# Designing a helical binder against UreE

The site on the urease accessory protein UreE from Weeksellaceae poses a problem of mixed chemistry. A short helix exposes small side chains between a lysine and a tyrosine, while the neighbouring loops interleave aromatic and aliphatic residues with charges of both signs. A binder has to cover the nonpolar patches while leaving the polar groups either a partner or access to water.

All structures and outcomes here are computational predictions, and none has been tested experimentally.

Target sequence: MENQLVIIDEIQSKTEEVENILDQLTIEWFEIRKQKITRKTTAGLTLELRLQTKNEWQNGDRLFHENKLIALVYIKPCLCIQFSAKSKSDAADFCYFVGNRHLPIYWKNDDDNQLLLPYDGRMYEQLLTRYQDKIQLVEAQLISEFLLKNLVKN

Starting minibinder, 70 residues: MKKKKKKKKKKEKIKKLLKRQIRSLEEILKELKKKAEKSKDPDDREGYRQVIAYLKGFLNELKEKLRDLE

The binder meets the target with two helices. Each round applies one or two substitutions to the running best and compares the variant with it.

## The target's helix and aspartate loop

Round 1 makes D44N in binder helix 2, and predicted binding is about the same. Asparagine forms a hydrogen bond to the target's Tyr96 just as aspartate does, which suggests that this contact does not need a negative charge. The starting design remains the running best.

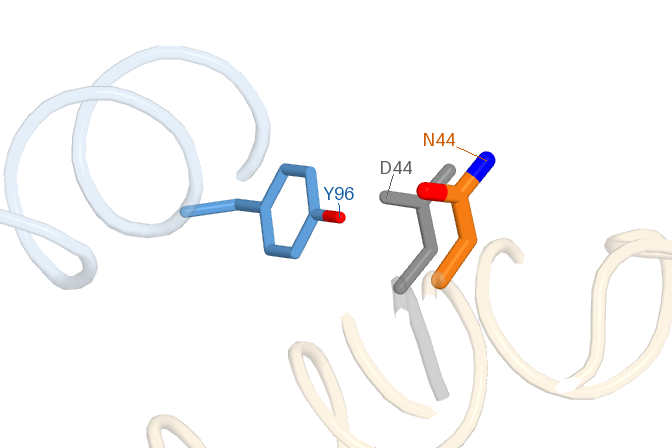
D44N beside target Tyr96, with the old side chain in gray, the new one in orange and target residues in blue. In every panel, a dashed line is a polar contact in that particular model; the text follows the consensus of the predictions, so the two can differ.

Round 2 pairs K10Y with E31A in helix 1, and predicted binding is weaker. Binder Lys10 only grazes target Thr15, whereas the tyrosine rests against target Glu16. Binder Glu31 lies against target Lys88 and Ser89, which alanine scarcely reaches. Losing an acidic side chain beside a lysine is a plausible cost, although the two substitutions are not separated.

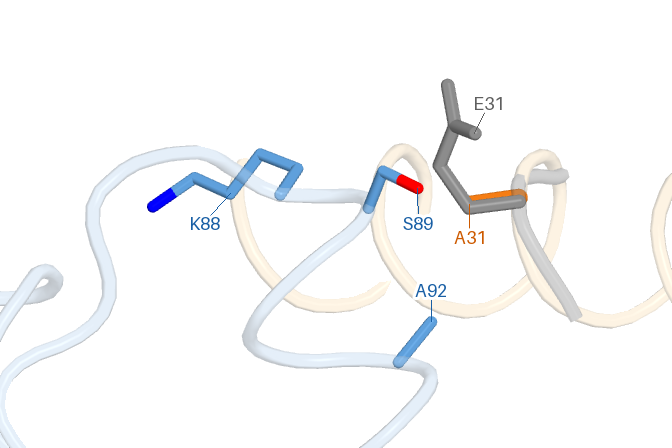
E31A with target Lys88, Ser89 and Ala92.

Round 3 tries R20V, also in helix 1, and it weakens predicted binding. The arginine donates a hydrogen bond to the backbone of target Asp110 and leans on target Asp112. Valine keeps only the Asp112 contact. A short hydrocarbon side chain seems a poor match for this acidic loop.

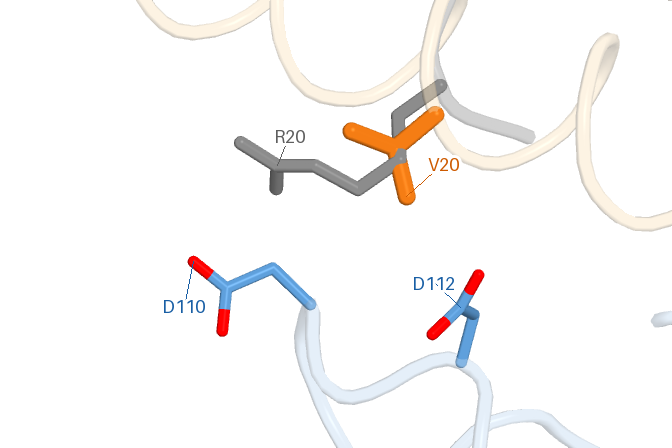
R20V with target Asp110 and Asp112.

Round 4 combines K10R and I28L in helix 1. Predicted binding is much weaker, and the variant has no reliable placement on the target. Binder Lys10 is peripheral, while Ile28 fits against target Ala91 and Ala92. Leucine branches farther from the backbone and may fit that surface less well, but the pair leaves the cause unresolved.

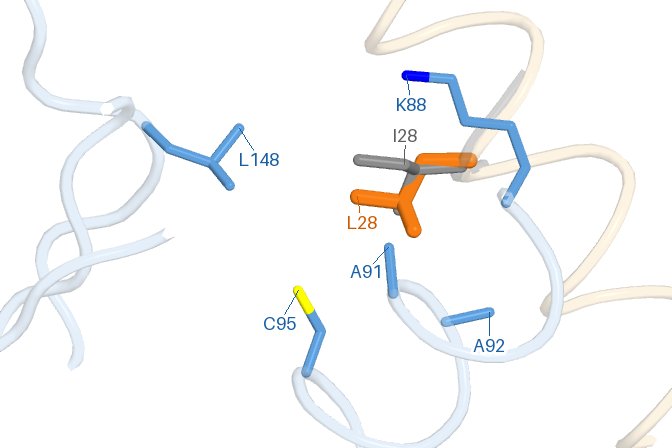
I28L with target Lys88, Ala91, Ala92, Cys95 and Leu148.

Round 5 makes K3R in helix 1 and Y48T in helix 2, giving far weaker predicted binding. The binder's position becomes uncertain. Its Lys3 has no lasting target contact to lose, whereas its Tyr48 sits against target Tyr96. Removal of that aromatic surface is the likelier explanation, though it is not tested alone.

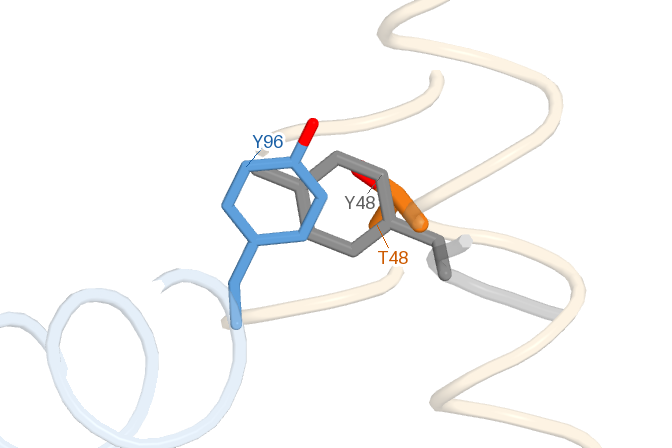
Y48T beside target Tyr96.

In round 6, V51I and L55A go into helix 2, and predicted binding is again much weaker. Binder Val51 covers target Tyr96 and Gly99; isoleucine keeps Tyr96 but exchanges Gly99 for Leu151. Binder Leu55 meets target Leu148 and Lys149, while alanine makes no stable contact. A new hydrogen bond from binder Ser24 to target Asp112 does not compensate. Lost nonpolar contact may be responsible, though either substitution could contribute.

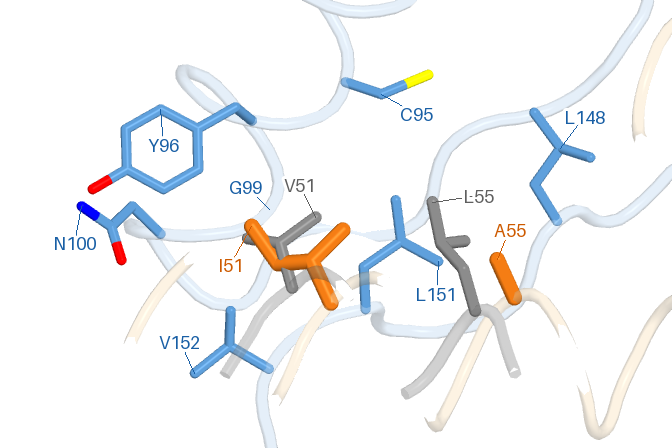
V51I and L55A with target residues including Tyr96, Gly99, Leu148 and Leu151.

Round 7 returns to helix 1 with R20Q, for which predicted binding is weaker. Glutamine preserves the hydrogen bond to the backbone of target Asp110 but loses contact with Asp112. That bond is evidently not enough. Like valine, glutamine is uncharged, which points to a role for positive charge beside these aspartates.

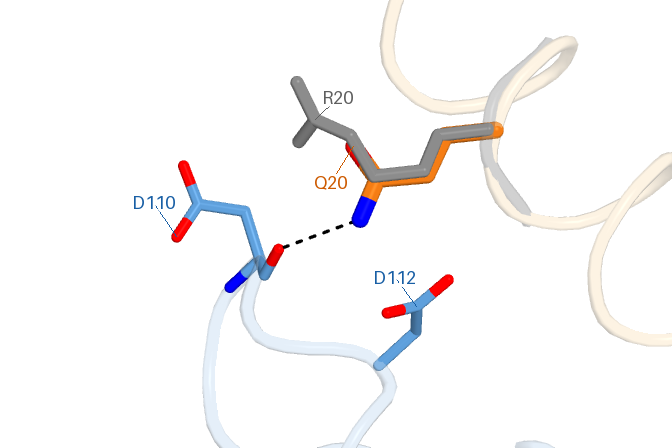
R20Q with target Asp110 and Asp112.

## Along binder helix 1

Round 8 introduces S24A, with little change in predicted binding. The serine hydrogen bonds to target Lys88 and touches Asp112. Alanine gives up the bond, keeps Asp112 and adds contact with target Trp107, so the hydroxyl appears dispensable. Serine stays in the running best.

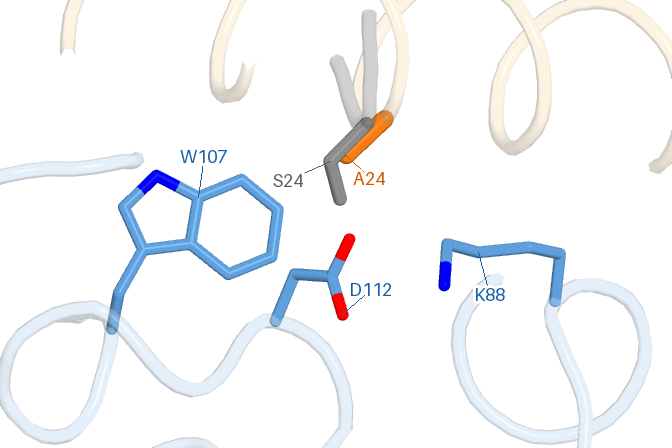
S24A with target Lys88, Trp107 and Asp112.

Round 9 joins E27H to E31L, and predicted binding is far weaker. Both binder glutamates lie against target Lys88, with Glu31 also reaching Ser89. The variant has no dependable bound arrangement from which to read new contacts. Stripping negative charge from around the lysine is a reasonable explanation, without showing which glutamate matters more.

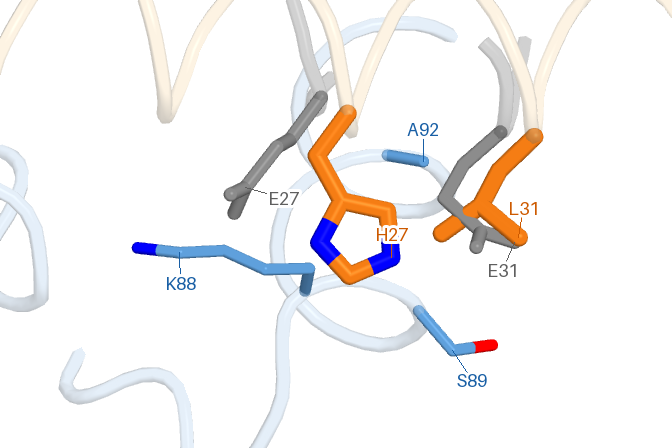
E27H and E31L with target Lys88, Ser89 and Ala92.

With L25D and E31D in round 10, predicted binding becomes much weaker. The binder cannot be placed with confidence. Its Leu25 lightly contacts target Trp107 and Leu148, where an aspartate would bring charge into nonpolar surroundings. Asp31 retains its charge but has less reach toward target Lys88 and Ser89. Aspartate also favors helices less than either original residue, so several costs may combine.

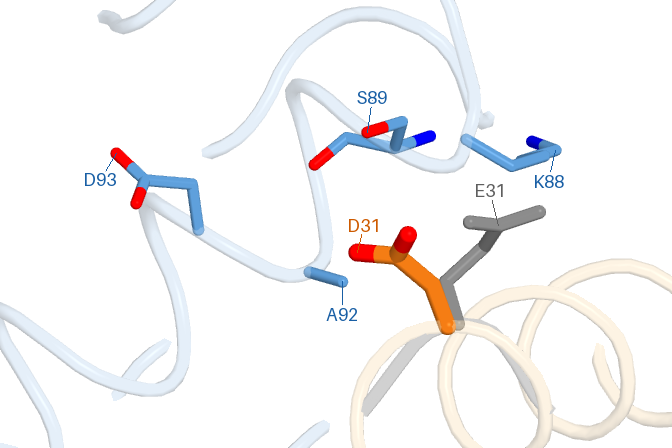
E31D near target Lys88, Ser89, Ala92 and Asp93, with the variant laid onto the earlier design's pose.

Round 11 makes R20K and leaves predicted binding essentially unchanged. Lysine keeps both the backbone hydrogen bond to target Asp110 and the contact with Asp112, and binder Ser24 now touches target Trp107. Set beside valine and glutamine, this suggests that a long, positively charged side chain is what suits the loop. The running best keeps arginine.

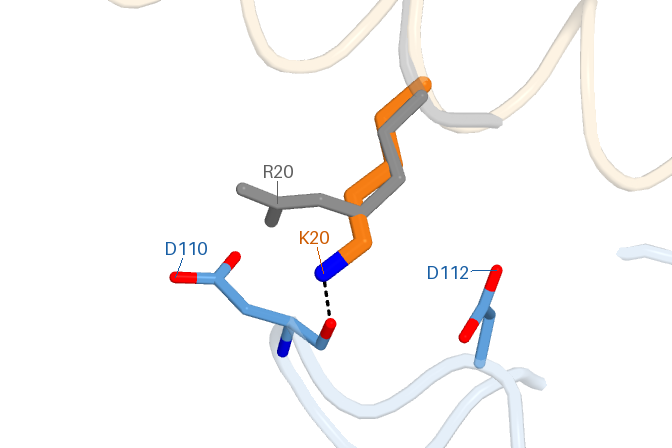
R20K with target Asp110 and Asp112.

Round 12 tests K35T, and predicted binding is far weaker. The binder's lysine stretches across target Ser89, Ala92 and Asp93 and hydrogen bonds to Ser89. With threonine, no trustworthy pose emerges. This single substitution shows the position's importance in the predictions, probably because a short, neutral side chain can neither span that surface nor complement the aspartate.

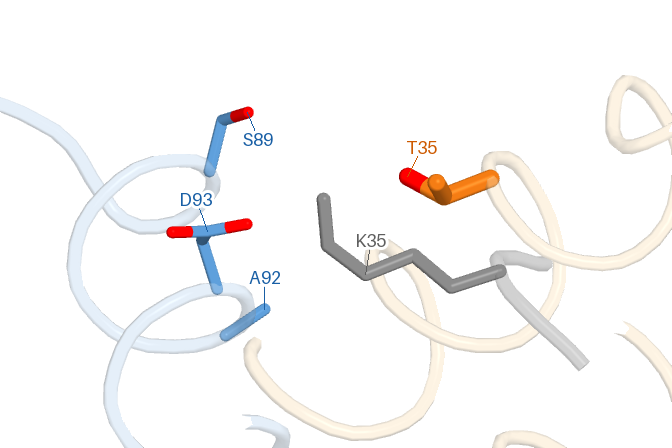
K35T with target Ser89, Ala92 and Asp93.

Round 13 repeats R20K alongside Y48E in helix 2, yielding much weaker predicted binding. The binding geometry is unresolved. Since R20K alone preserves the contacts with target Asp110 and Asp112 and changes little, Y48E is the probable cause. Glutamate offers no ring to lay against target Tyr96, consistent with the threonine variant in round 5.

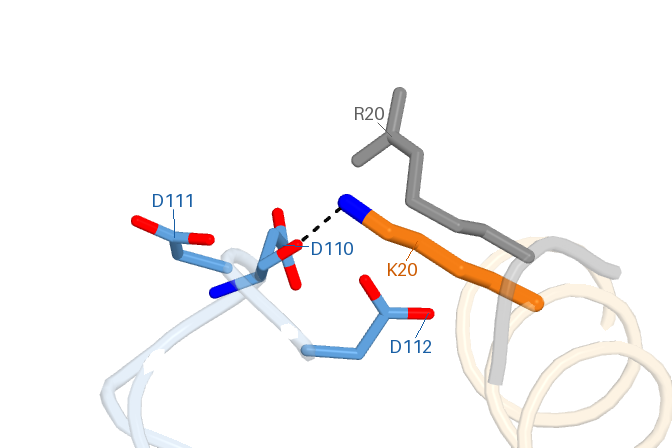
R20K with target Asp110, Asp111 and Asp112.

In round 14 the substitution is S24P, and predicted binding is far weaker. No well-defined complex results. Proline cannot make the serine's hydrogen bond to target Lys88, but neither can the tolerated alanine. The likelier problem is the backbone: proline lacks an amide hydrogen and tends to disrupt a helix.

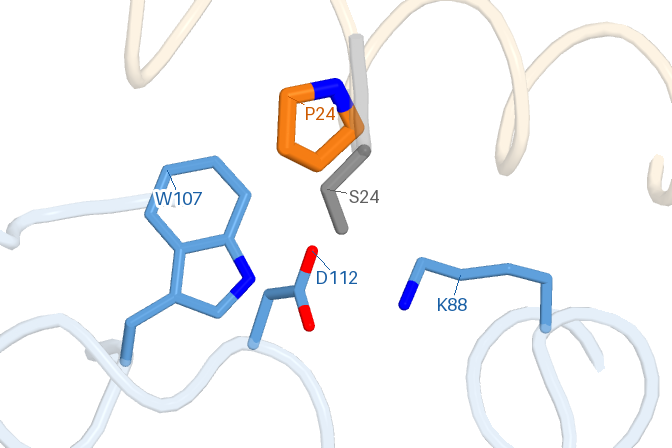
S24P with target Lys88, Trp107 and Asp112.

Round 15 makes L17I, and predicted binding holds roughly level. The leucine rests on target Asp110 and Phe146, while isoleucine only brushes Glu145 and Phe146. Elsewhere, binder Lys13 gains a salt bridge to target Glu16, and binder Leu55 reaches target Leu151. These gains may offset the looser fit. The starting design is still the running best.

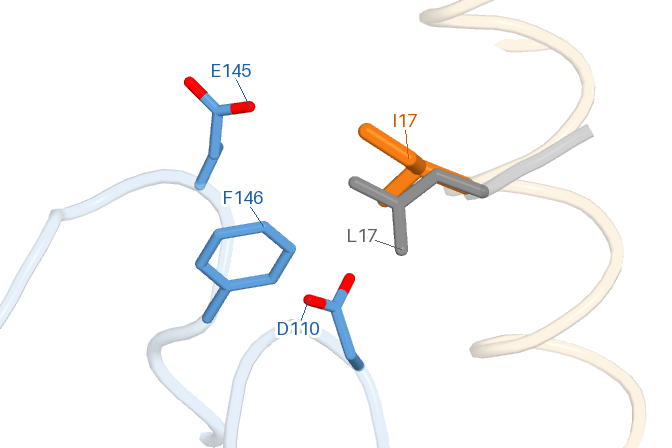
L17I with target Asp110, Glu145 and Phe146.

## Binder helix 2 and the target's C-terminal loop

Round 16 introduces L62K, and predicted binding is stronger. The leucine makes only marginal contact with target Trp107. Lysine lies against that ring and hydrogen bonds to the backbone of target Leu147, while binder Ser24 also gains contact with Trp107. Lysine's hydrocarbon stem and amino tip plausibly suit a spot where an aromatic ring adjoins exposed backbone. This variant becomes the running best.

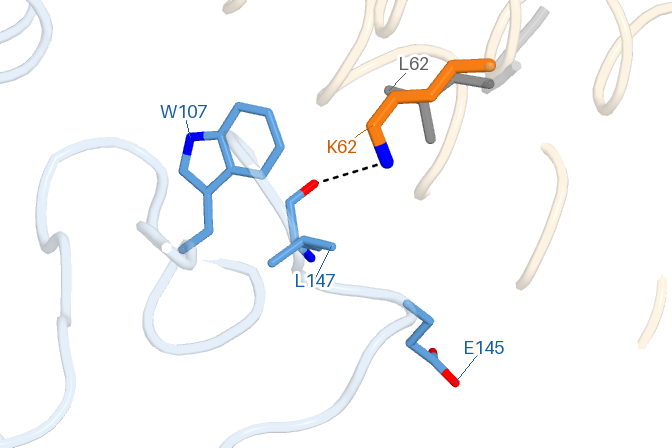
L62K with target Trp107, Glu145 and Leu147.

Round 17 adds Y54E and F58T, which together strengthen predicted binding. In the running best, binder Tyr54 just skims target Leu151; glutamate instead lies along target Lys149 and forms a salt bridge with it. Threonine keeps binder Phe58's contact with target Leu148 and adds a hydrogen bond to its backbone.

Elsewhere, binder Lys62 gains a hydrogen bond to the backbone of target Glu145 and binder Lys10 meets target Glu16, while binder Arg20 loses its backbone bond and close packing at target Asp110. The loop seems to favor specific polar partners over aromatic bulk, though neither substitution can be credited alone. Both are carried forward with L62K.

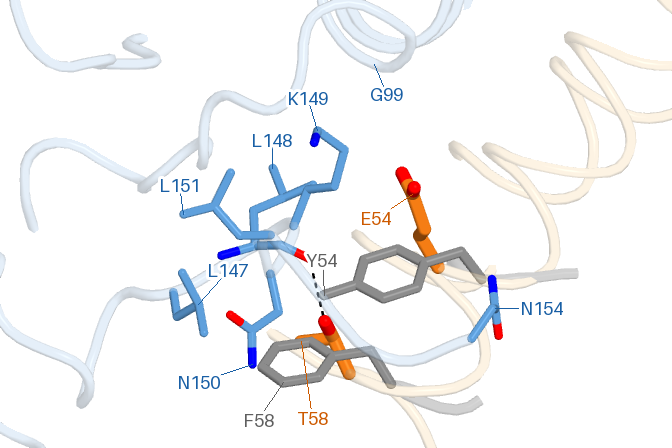
Y54E and F58T with target residues including Leu147, Leu148, Lys149 and Leu151.

## The nonpolar middle of the interface

Round 18 makes L32I in helix 1 and L55F in helix 2, and predicted binding is much weaker. Isoleucine keeps the leucine's contact with target Ala92. Phenylalanine retains target Leu148 and Lys149 and adds Cys95. However, binder Arg20 loses a salt bridge to target Asp110, and binder Lys35 loses its hydrogen bond and contact with target Ser89. The local contacts do not explain the decline; altered side-chain shapes may shift the binder away from those partners.

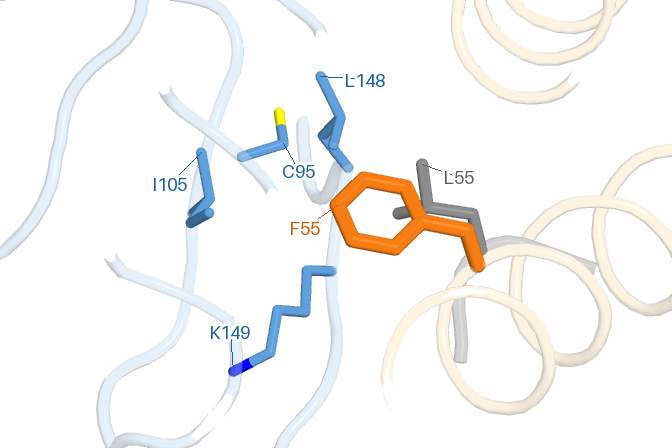
L55F with target Cys95, Ile105, Leu148 and Lys149.

Round 19 places S24I and I28F in helix 1, giving far weaker predicted binding. Isoleucine keeps the serine's contact with target Trp107 and adds Asp112. Phenylalanine retains target Ala91 and reaches Lys88 and Leu148, but leaves Ala92. Binder Arg20 gains a backbone hydrogen bond at target Asp110 and a salt bridge to Asp112. Meanwhile, binder Lys35 loses packing against target Ser89 and Ala92, and binder Lys10 leaves target Glu16. Added bulk at either position may pry the binder from the target's helix.

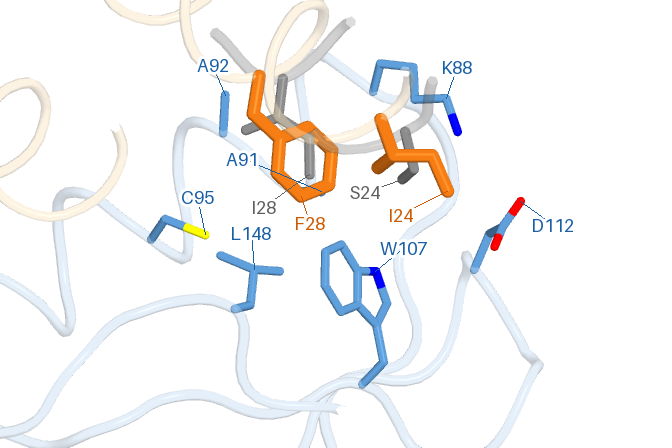
S24I and I28F with target residues including Lys88, Ala91, Ala92, Trp107 and Leu148.

## What the predictions favor

The best design overall comes from round 17 and carries Y54E, F58T and L62K. Its predicted binding is much stronger than that of the starting design, and its interface is modelled with confidence.

Final sequence: MKKKKKKKKKKEKIKKLLKRQIRSLEEILKELKKKAEKSKDPDDREGYRQVIAELKGTLNEKKEKLRDLE

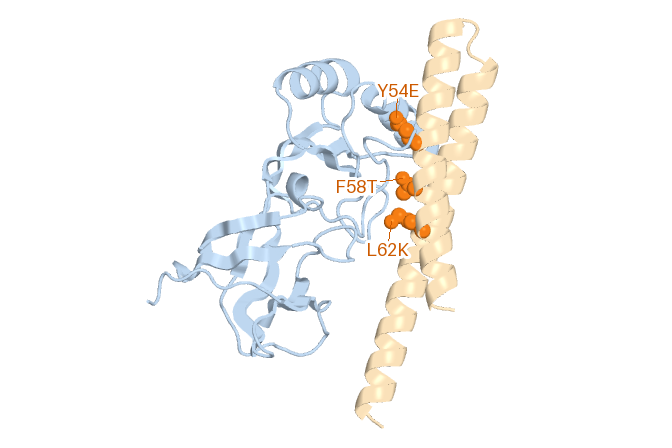
The final complex, with the target in pale blue, the binder in pale orange and side chains that differ from the start as orange spheres.

The predictions favor a snug nonpolar centre bordered by matched polar groups. Binder Ile28 and Leu32 cover the target's Ala91 and Ala92 patch, binder Tyr48 and Val51 meet target Tyr96, and binder Leu55 meets target Leu148. Evidence here comes from paired substitutions and is clearest for keeping Tyr48.

Single substitutions support a long, positive side chain at binder position 20, beside target Asp110 and Asp112, and lysine at binder position 35, across target Ser89 and Asp93. Paired results suggest keeping binder Glu27 and Glu31 near target Lys88. Binder position 24 accepts serine or alanine, position 17 leucine or isoleucine, and position 44 aspartate or asparagine.

The predicted gains lie along the target's C-terminal loop, where binder Lys62 and Thr58 hydrogen bond to the backbone and binder Glu54 pairs with target Lys149. Binder Glu61 also forms a salt bridge with target Lys153 in the final model. The predictions argue against proline within helix 1, neutral residues at position 20, shortening Lys35 and, less certainly, enlarging or trimming the central side chains.